Client: How does a helical minibinder hold on to a site made largely of loops, where exposed backbone is mixed with polar and greasy side chains? My target is a bacterial DUF4157 domain-containing protein.

Target sequence: MSPQAFEALLPLACAWAEEQEQLILARGVRLTEAQMADALRIGIAFSDRVRLMKTDQIPLPKHPELRSVAQETGLLSPDTVGLTVRYGIYIHSTAWGARQLVVHELVHVRQYEQLGGFDAFLRKYLGECVTIGYPHAPLEQEAHVIAAKICP

Starting binder: DKEERLEKLKKAVLSYDEAELNEEYQEVAYQFYRLIKEAEADGDTELEKEARRYLKMFKEKYAKLNQ

Computed backbone of the complex, before any changes:
Amino acid sequence: MSPQAFEALLPLACAWAEEQEQLILARGVRLTEAQMADALRIGIAFSDRVRLMKTDQIPLPKHPELRSVAQETGLLSPDTVGLTVRYGIYIHSTAWGARQLVVHELVHVRQYEQLGGFDAFLRKYLGECVTIGYPHAPLEQEAHVIAAKICP
Amino acid sequence: DKEERLEKLKKAVLSYDEAELNEEYQEVAYQFYRLIKEAEADGDTELEKEARRYLKMFKEKYAKLNQ
Repeated sequence: MSPQAFEALLPLACAWAEEQEQLILARGVRLTEAQMADALRIGIAFSDRVRLMKTDQIPLPKHPELRSVAQETGLLSPDTVGLTVRYGIYIHSTAWGARQLVVHELVHVRQYEQLGGFDAFLRKYLGECVTIGYPHAPLEQEAHVIAAKICP
Repeated sequence: DKEERLEKLKKAVLSYDEAELNEEYQEVAYQFYRLIKEAEADGDTELEKEARRYLKMFKEKYAKLNQ
């Protein structure tokens, strides 16, 4: 992917994420007490803003180029069971109660907060995914490592 | 590593019964999805195919036992 193509897609990715967050904040549920304890241990500053939404289908972007990039990088596939968009988190119904998955997604909320905004987070995370690949992206590996530590 | 993880998940599928909690099913299902995505990304085609086969078996077994 060219630098120009990446820069053009980034605002579209951010806008799509904001739309998804709005849906999740309207329809989702608060963290349980146990999930809140995990969020606080992770260090999320505004953990009370987080909402989880159970879904049978993690949505794909409607924009063709954005969808193509998400699928080609491996970020969004039929096997995707969690997706964090700002303070909103989709969890596939099959894995709804999987603590390690929820903690993994909560780490992405912390990364979002630490990078100072979703534009900065997505620039780094999507940039890693398009250059290195989804499972090997440093931000993705950090989420796996922290989740493994919290959920022995 | 991936092969060892798959063998562990196979055992979970084969030993799963109605006495186990839904949370245990959901954790195992999540681990299957994780393994499948890693295998696909790394080009481990035979491991990916076998993991998908066992995940399908697990979902069918869960549906029959737990409604």

Consultant: It has to fit the surface and make up for the water it strips from polar groups. Every structure and binding effect I describe is predicted, not measured. We compare each variant with the template, meaning the best design so far.

Client: Would mutating the binder's Glu27 to Asp tighten or loosen the grip?

Consultant: Loosen it, by prediction, so Glu27 stays. From helix 2, it rests against target Ala98 and hydrogen-bonds to the backbone of target Arg99. The variant has no reliable bound structure, but aspartate keeps the charge and is shorter, which suggests that reach matters.

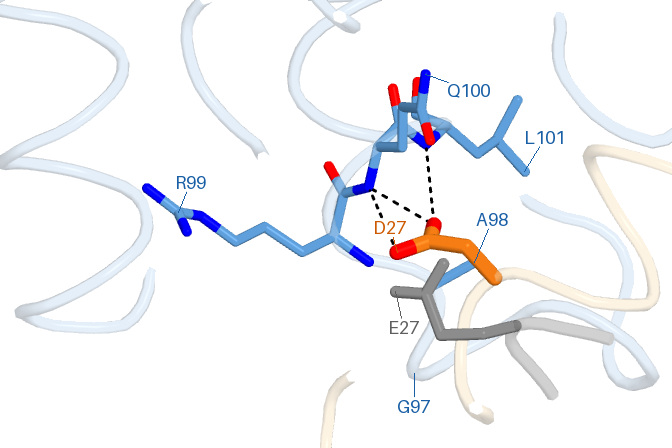
Binder Glu27 to Asp, with the old side chain gray, the new one orange, and target residues including Ala98 and Arg99 blue. The close-ups each come from a single predicted structure, whose polar contacts are dashed; only those that persist from model to model count as bonds in the text.

Client: A colleague wonders how Lys37 to Arg compares with the template. Your opinion?

Consultant: It is predicted to bind more strongly and becomes the template. On helix 2, lysine hydrogen-bonds to the target's Gly74 backbone and Thr80, and touches its Asp79 and Tyr134. Arginine keeps all this and adds hydrogen bonds to the target's Leu75 backbone and Tyr134. Its broad guanidinium group probably reaches more acceptors than an amine can.

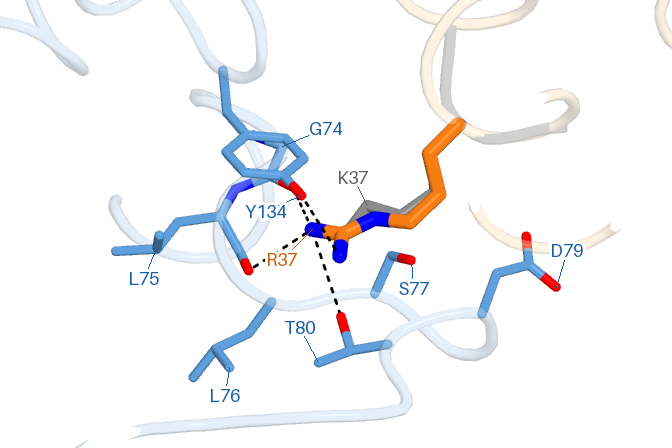
Binder Lys37 to Arg, with target Gly74, Leu75, Asp79, Thr80 and Tyr134.

Client: How would you characterise the impact of Gln26 to Glu on the bound state?

Consultant: The modelled complex is greatly destabilised. Gln26, on helix 2, lies against target Thr94, Ala95 and Gly97, hydrogen-bonding to that glycine's backbone. The variant cannot be placed with confidence. Glutamate lacks the amide's hydrogen-bond donor, and its charge may be costly to bury.

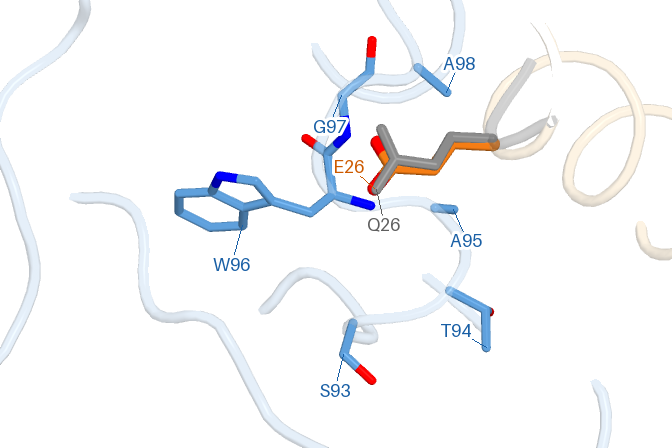
Binder Gln26 to Glu, overlaid on the template's pose near target Thr94, Ala95 and Gly97.

Client: What is the expected affinity change for Ser15 to Glu?

Consultant: A large predicted decrease, with no dependable binding arrangement. Ser15 sits on helix 1 and has no consistent contact with the target, so the contacts do not explain this result.

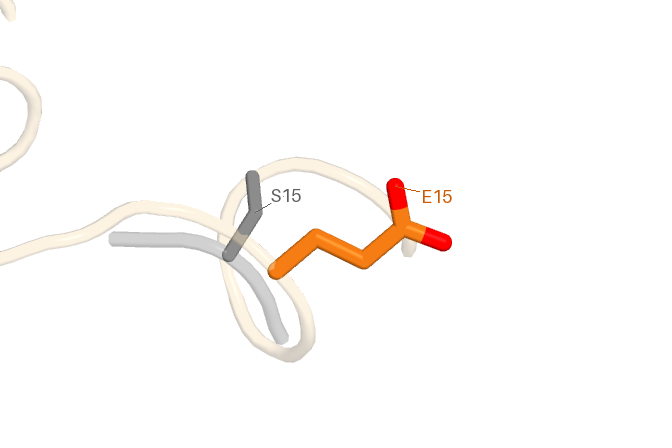
Binder Ser15 to Glu, overlaid on the template's pose, with no target residue close enough to draw.

Client: Would Asp42 to Glu strengthen or weaken the hold?

Consultant: Weaken it greatly, the predictions say. Asp42, on helix 2, hydrogen-bonds to target His136. The variant's placement is uncertain, but with the charge unchanged, I suspect the extra length misplaces the carboxylate.

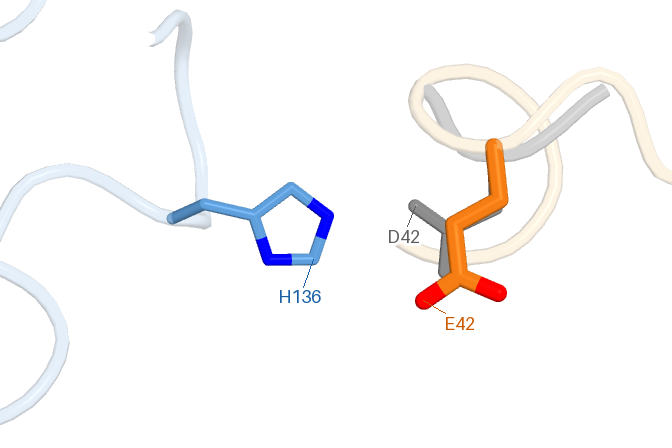
Binder Asp42 to Glu, overlaid on the template's pose near target His136.

Client: What should I tell my colleague about Arg34 to Ser?

Consultant: Expect far poorer binding. Arg34 extends from helix 2 to lie against target His144. No convincing complex emerges with serine, which is probably too short to span that gap.

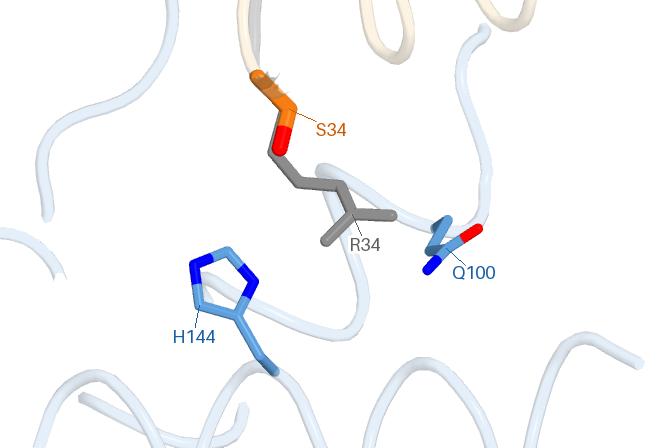
Binder Arg34 to Ser, overlaid on the template's pose near target Gln100 and His144.

Client: How does Glu38 to Gln affect the bound state?

Consultant: It is predicted to destabilise it severely. In the template, Glu38 on helix 2 touches target Pro135, while the variant's position is unresolved. Glutamine is similar in size, so the lost charge may matter, though a proline contact does not explain why.

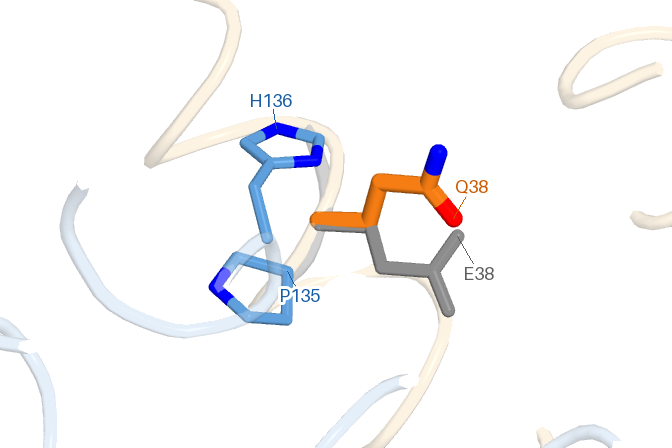
Binder Glu38 to Gln, overlaid on the template's pose near target Pro135 and His136.

Client: What happens to affinity with Arg52 to His?

Consultant: Computed affinity falls steeply. Arg52 reaches from helix 3 to form a salt bridge with target Asp79. Histidine is shorter and mostly neutral, so it is unlikely to sustain that pairing, although there is no trustworthy structure of this variant to inspect.

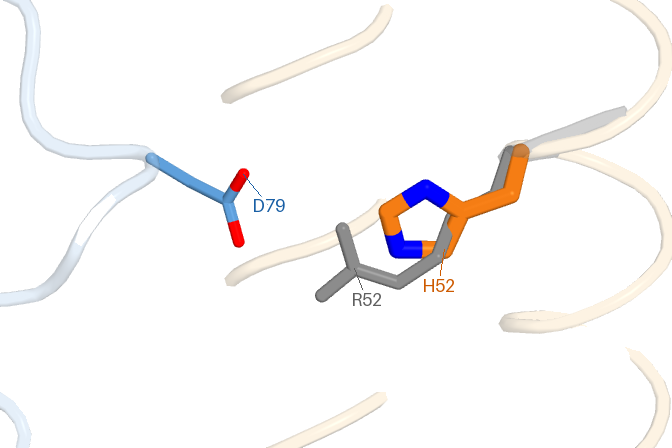
Binder Arg52 to His, overlaid on the template's pose near target Asp79.

Client: Would Tyr30 to Leu tighten or loosen the grip?

Consultant: Loosen it sharply, as modelled. Tyr30, on helix 2, nestles among target Val81, Ala98, Gln100 and Leu101. The variant finds no clear seat. Leucine is hydrophobic too, but presumably cannot cover this patch as a long, flat ring does.

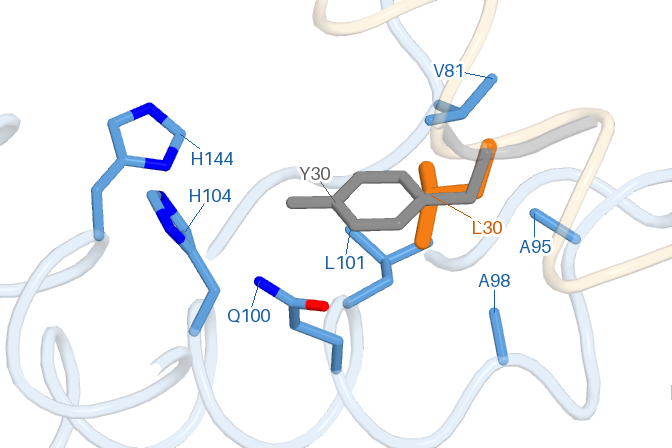
Binder Tyr30 to Leu, overlaid on the template's pose near target Val81, Ala98 and Leu101.

Client: My colleague also asks about Tyr30 to Gln. Does it bind better or worse than the template?

Consultant: Far worse, by prediction, and its bound geometry is uncertain. Glutamine can hydrogen-bond, but probably offers too little nonpolar surface to target Val81 and Leu101.

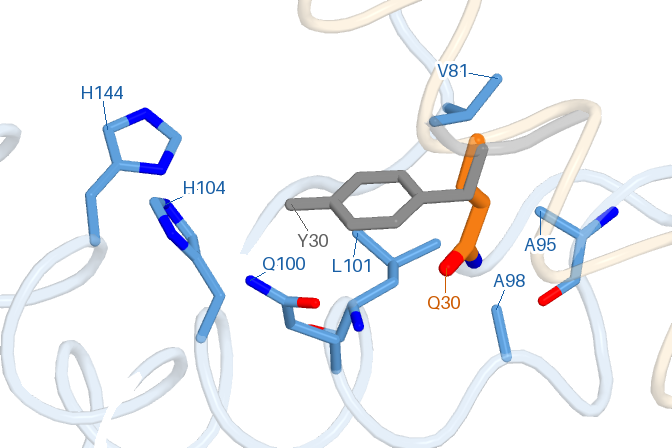
Binder Tyr30 to Gln, overlaid on the template's pose near target Val81, Gln100 and Leu101.

Client: What does Glu40 to Arg do to the bound state?

Consultant: It stabilises the predicted complex, so Arg40 joins Arg37 in the template. Glu40, on helix 2, puts a negative charge close to target Asp79. Arginine makes no lasting target contact, so the gain likely comes from relieving repulsion.

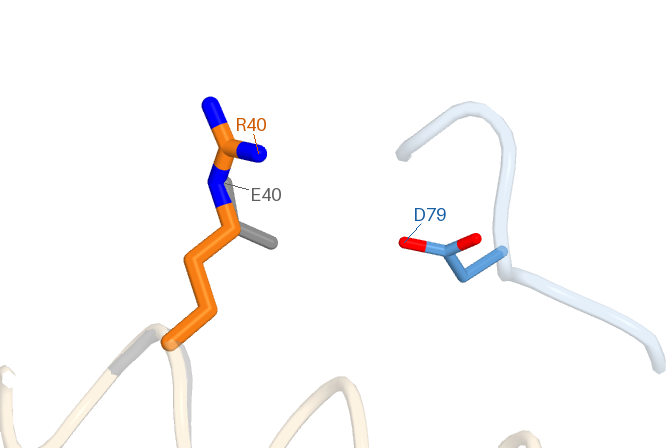
Binder Glu40 to Arg, with target Asp79.

Client: What affinity change should I expect from Arg34 to Leu?

Consultant: A large computed decrease. In this template, Arg34 both touches and hydrogen-bonds to target His144, whereas leucine only grazes it. A new contact between binder Tyr25 and target Thr94 does not compensate. Together with the serine variant, this suggests a need for length and a polar tip.

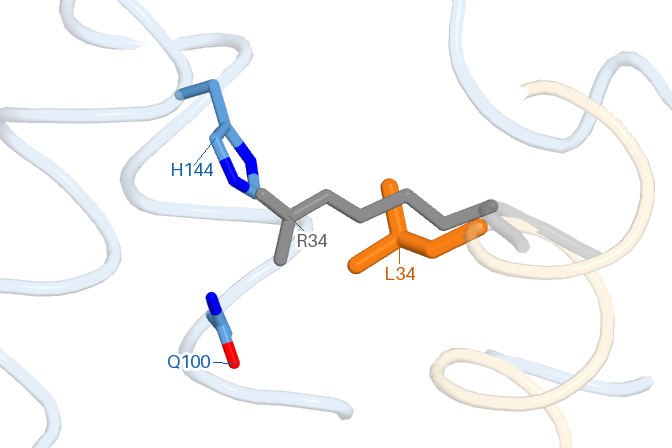
Binder Arg34 to Leu, with target Gln100 and His144.

Client: Would Tyr30 to His make the hold firmer or looser?

Consultant: Much looser, in the predictions, with no well-defined complex. Histidine is aromatic, but smaller and more polar than tyrosine. With leucine and glutamine also losing, I infer that the patch around target Val81 and Leu101 prefers a large ring.

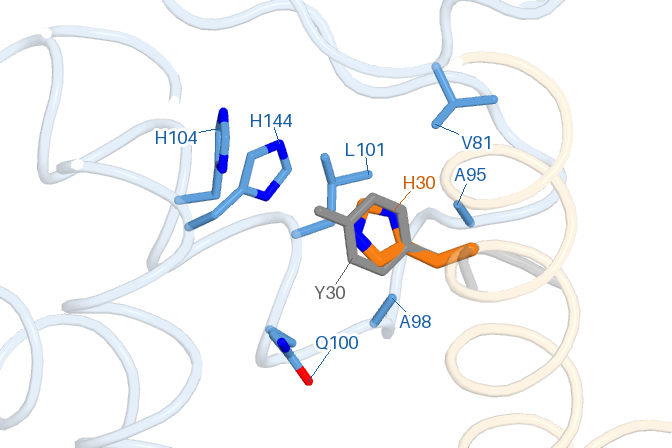
Binder Tyr30 to His, overlaid on the template's pose near target Val81, Gln100 and Leu101.

Client: My colleague would value your opinion of Arg37 to Glu. How does it compare?

Consultant: It is expected to bind far more poorly. Glutamate still touches and hydrogen-bonds to target Tyr134, but loses the target's Gly74, Leu75, Asp79 and Thr80. A carboxylate cannot donate hydrogen bonds to backbone carbonyls, and is probably repelled by that aspartate.

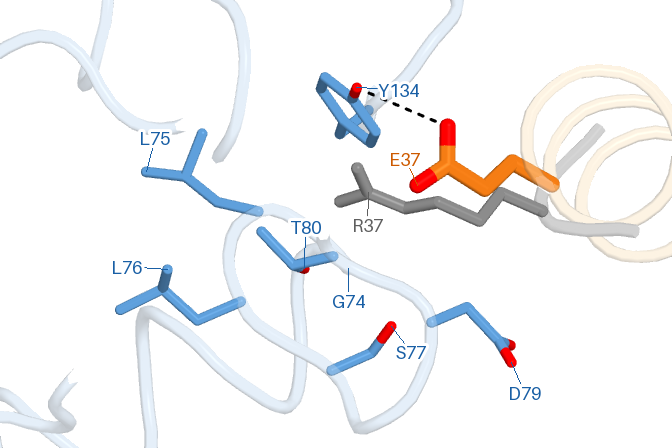
Binder Arg37 to Glu, with target Gly74, Leu75, Asp79, Thr80 and Tyr134.

Client: How would you describe the effect of Tyr33 to Arg on the complex?

Consultant: Strongly destabilising, as computed. Tyr33, on helix 2, covers target Asp79, Val81 and Thr94. Arginine could in principle pair with the aspartate, yet the variant has no credible placement. The ring's fit seems to count for more than an opposite charge.

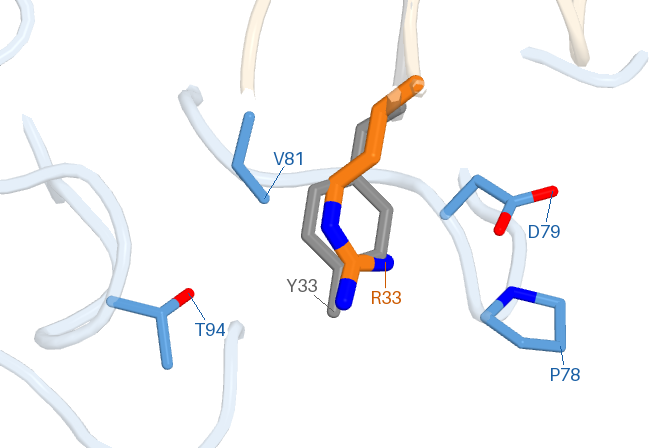
Binder Tyr33 to Arg, with target Asp79, Val81 and Thr94.

Client: What is the expected affinity change for Gln26 to Pro?

Consultant: A large predicted increase, and Pro26 enters the template. Proline gives up glutamine's hydrogen bond to target Gly97 and its contact with target Thr94, and fits against the target's Ala95, Trp96, Gly97 and Ala98. Binder Tyr25 gains a hydrogen bond to target Thr94, while binder Tyr30 loses touch with target Ala98. Proline is often tolerated near the start of a helix, and its rigid ring may suit this target loop.

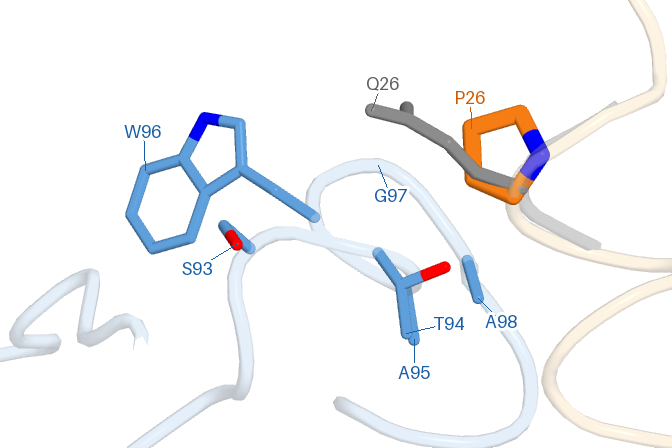
Binder Gln26 to Pro, with target Thr94, Ala95, Trp96, Gly97 and Ala98.

Client: Would Ile36 to Pro tighten or loosen the grip?

Consultant: Loosen it greatly, by prediction. Ile36 only brushes target Asp79, and proline has no persistent contact. Elsewhere, binder Tyr30 and Tyr33 gain hydrogen bonds to target His104 and Thr94 respectively, and binder Arg34 gains a salt bridge to target Glu140. However, binder Tyr25 loses its hydrogen bond to target Thr94, binder Arg37 loses its bond to the target's Leu75 backbone, and binder Tyr30 leaves target Val81. This deep in helix 2, proline probably distorts the backbone and shifts the binding face.

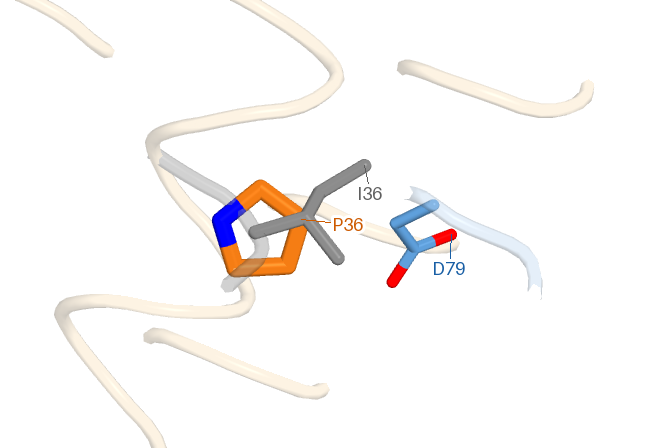
Binder Ile36 to Pro, with target Asp79.

Client: My colleague asks whether Arg37 to Leu binds more strongly or more weakly than the template. Which is it?

Consultant: More weakly, as modelled, so Arg37 stays. Leucine touches only target Asp79 and makes none of arginine's hydrogen bonds. Binder Arg34 gains a salt bridge to target Glu140, but binder Tyr25 and Tyr33 lose their contacts with target Thr94. Taken with lysine and glutamate, this suggests that the position rewards a long, positive hydrogen-bond donor.

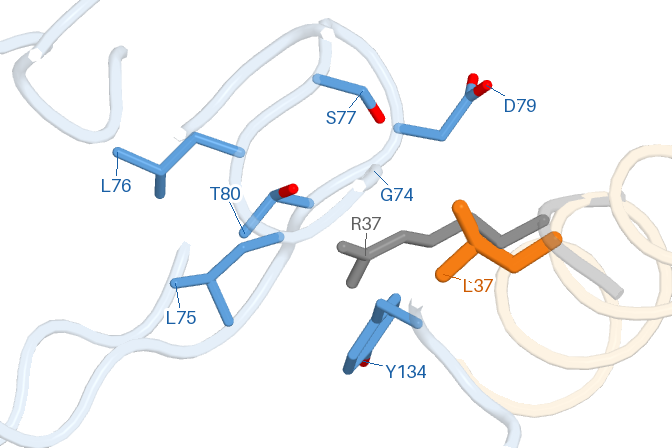
Binder Arg37 to Leu, with target Gly74, Leu75, Asp79, Thr80 and Tyr134.

Client: Which design ranks best overall?

Consultant: The one combining Lys37 to Arg, Glu40 to Arg and Gln26 to Pro, which is predicted to bind far better than the starting binder.

Its sequence: DKEERLEKLKKAVLSYDEAELNEEYPEVAYQFYRLIREARADGDTELEKEARRYLKMFKEKYAKLNQ

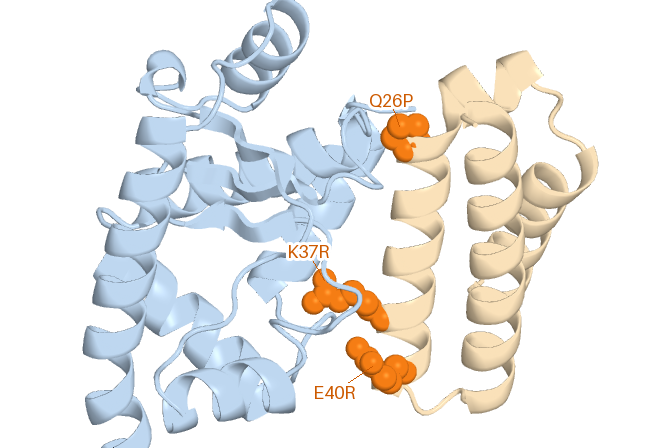
The whole final complex, with the target pale blue, the binder pale orange, and binder Pro26, Arg37 and Arg40 as orange spheres.

Client: So what does this target want from a binder?

Consultant: The predictions favor an interface carried by the binder's helix 2. For shape, they favor compact Pro26 against the target loop from Ala95 to Ala98, and the large rings of binder Tyr30 and Tyr33 around target Val81.

For polar contacts, they favor long arginines on the binder: Arg37 for the target's Gly74 and Leu75 backbone, Thr80 and Tyr134, Arg34 for target His144, and Arg52, from helix 3, for target Asp79. Acidic side chains seem to need a particular length, with binder Glu27 at the target's Arg99 and Gln100 backbone and binder Asp42 at target His136. Binder Tyr25 and Gln31 add hydrogen bonds to target Thr94 and Gln100 respectively, though no variant tests them.

On the binder, the predictions argue against negative charge at positions 26, 37 and 40, smaller side chains at 30, 34 and 52, and proline deep within helix 2. They also favor keeping Ser15 and Glu38, for reasons the contacts leave open.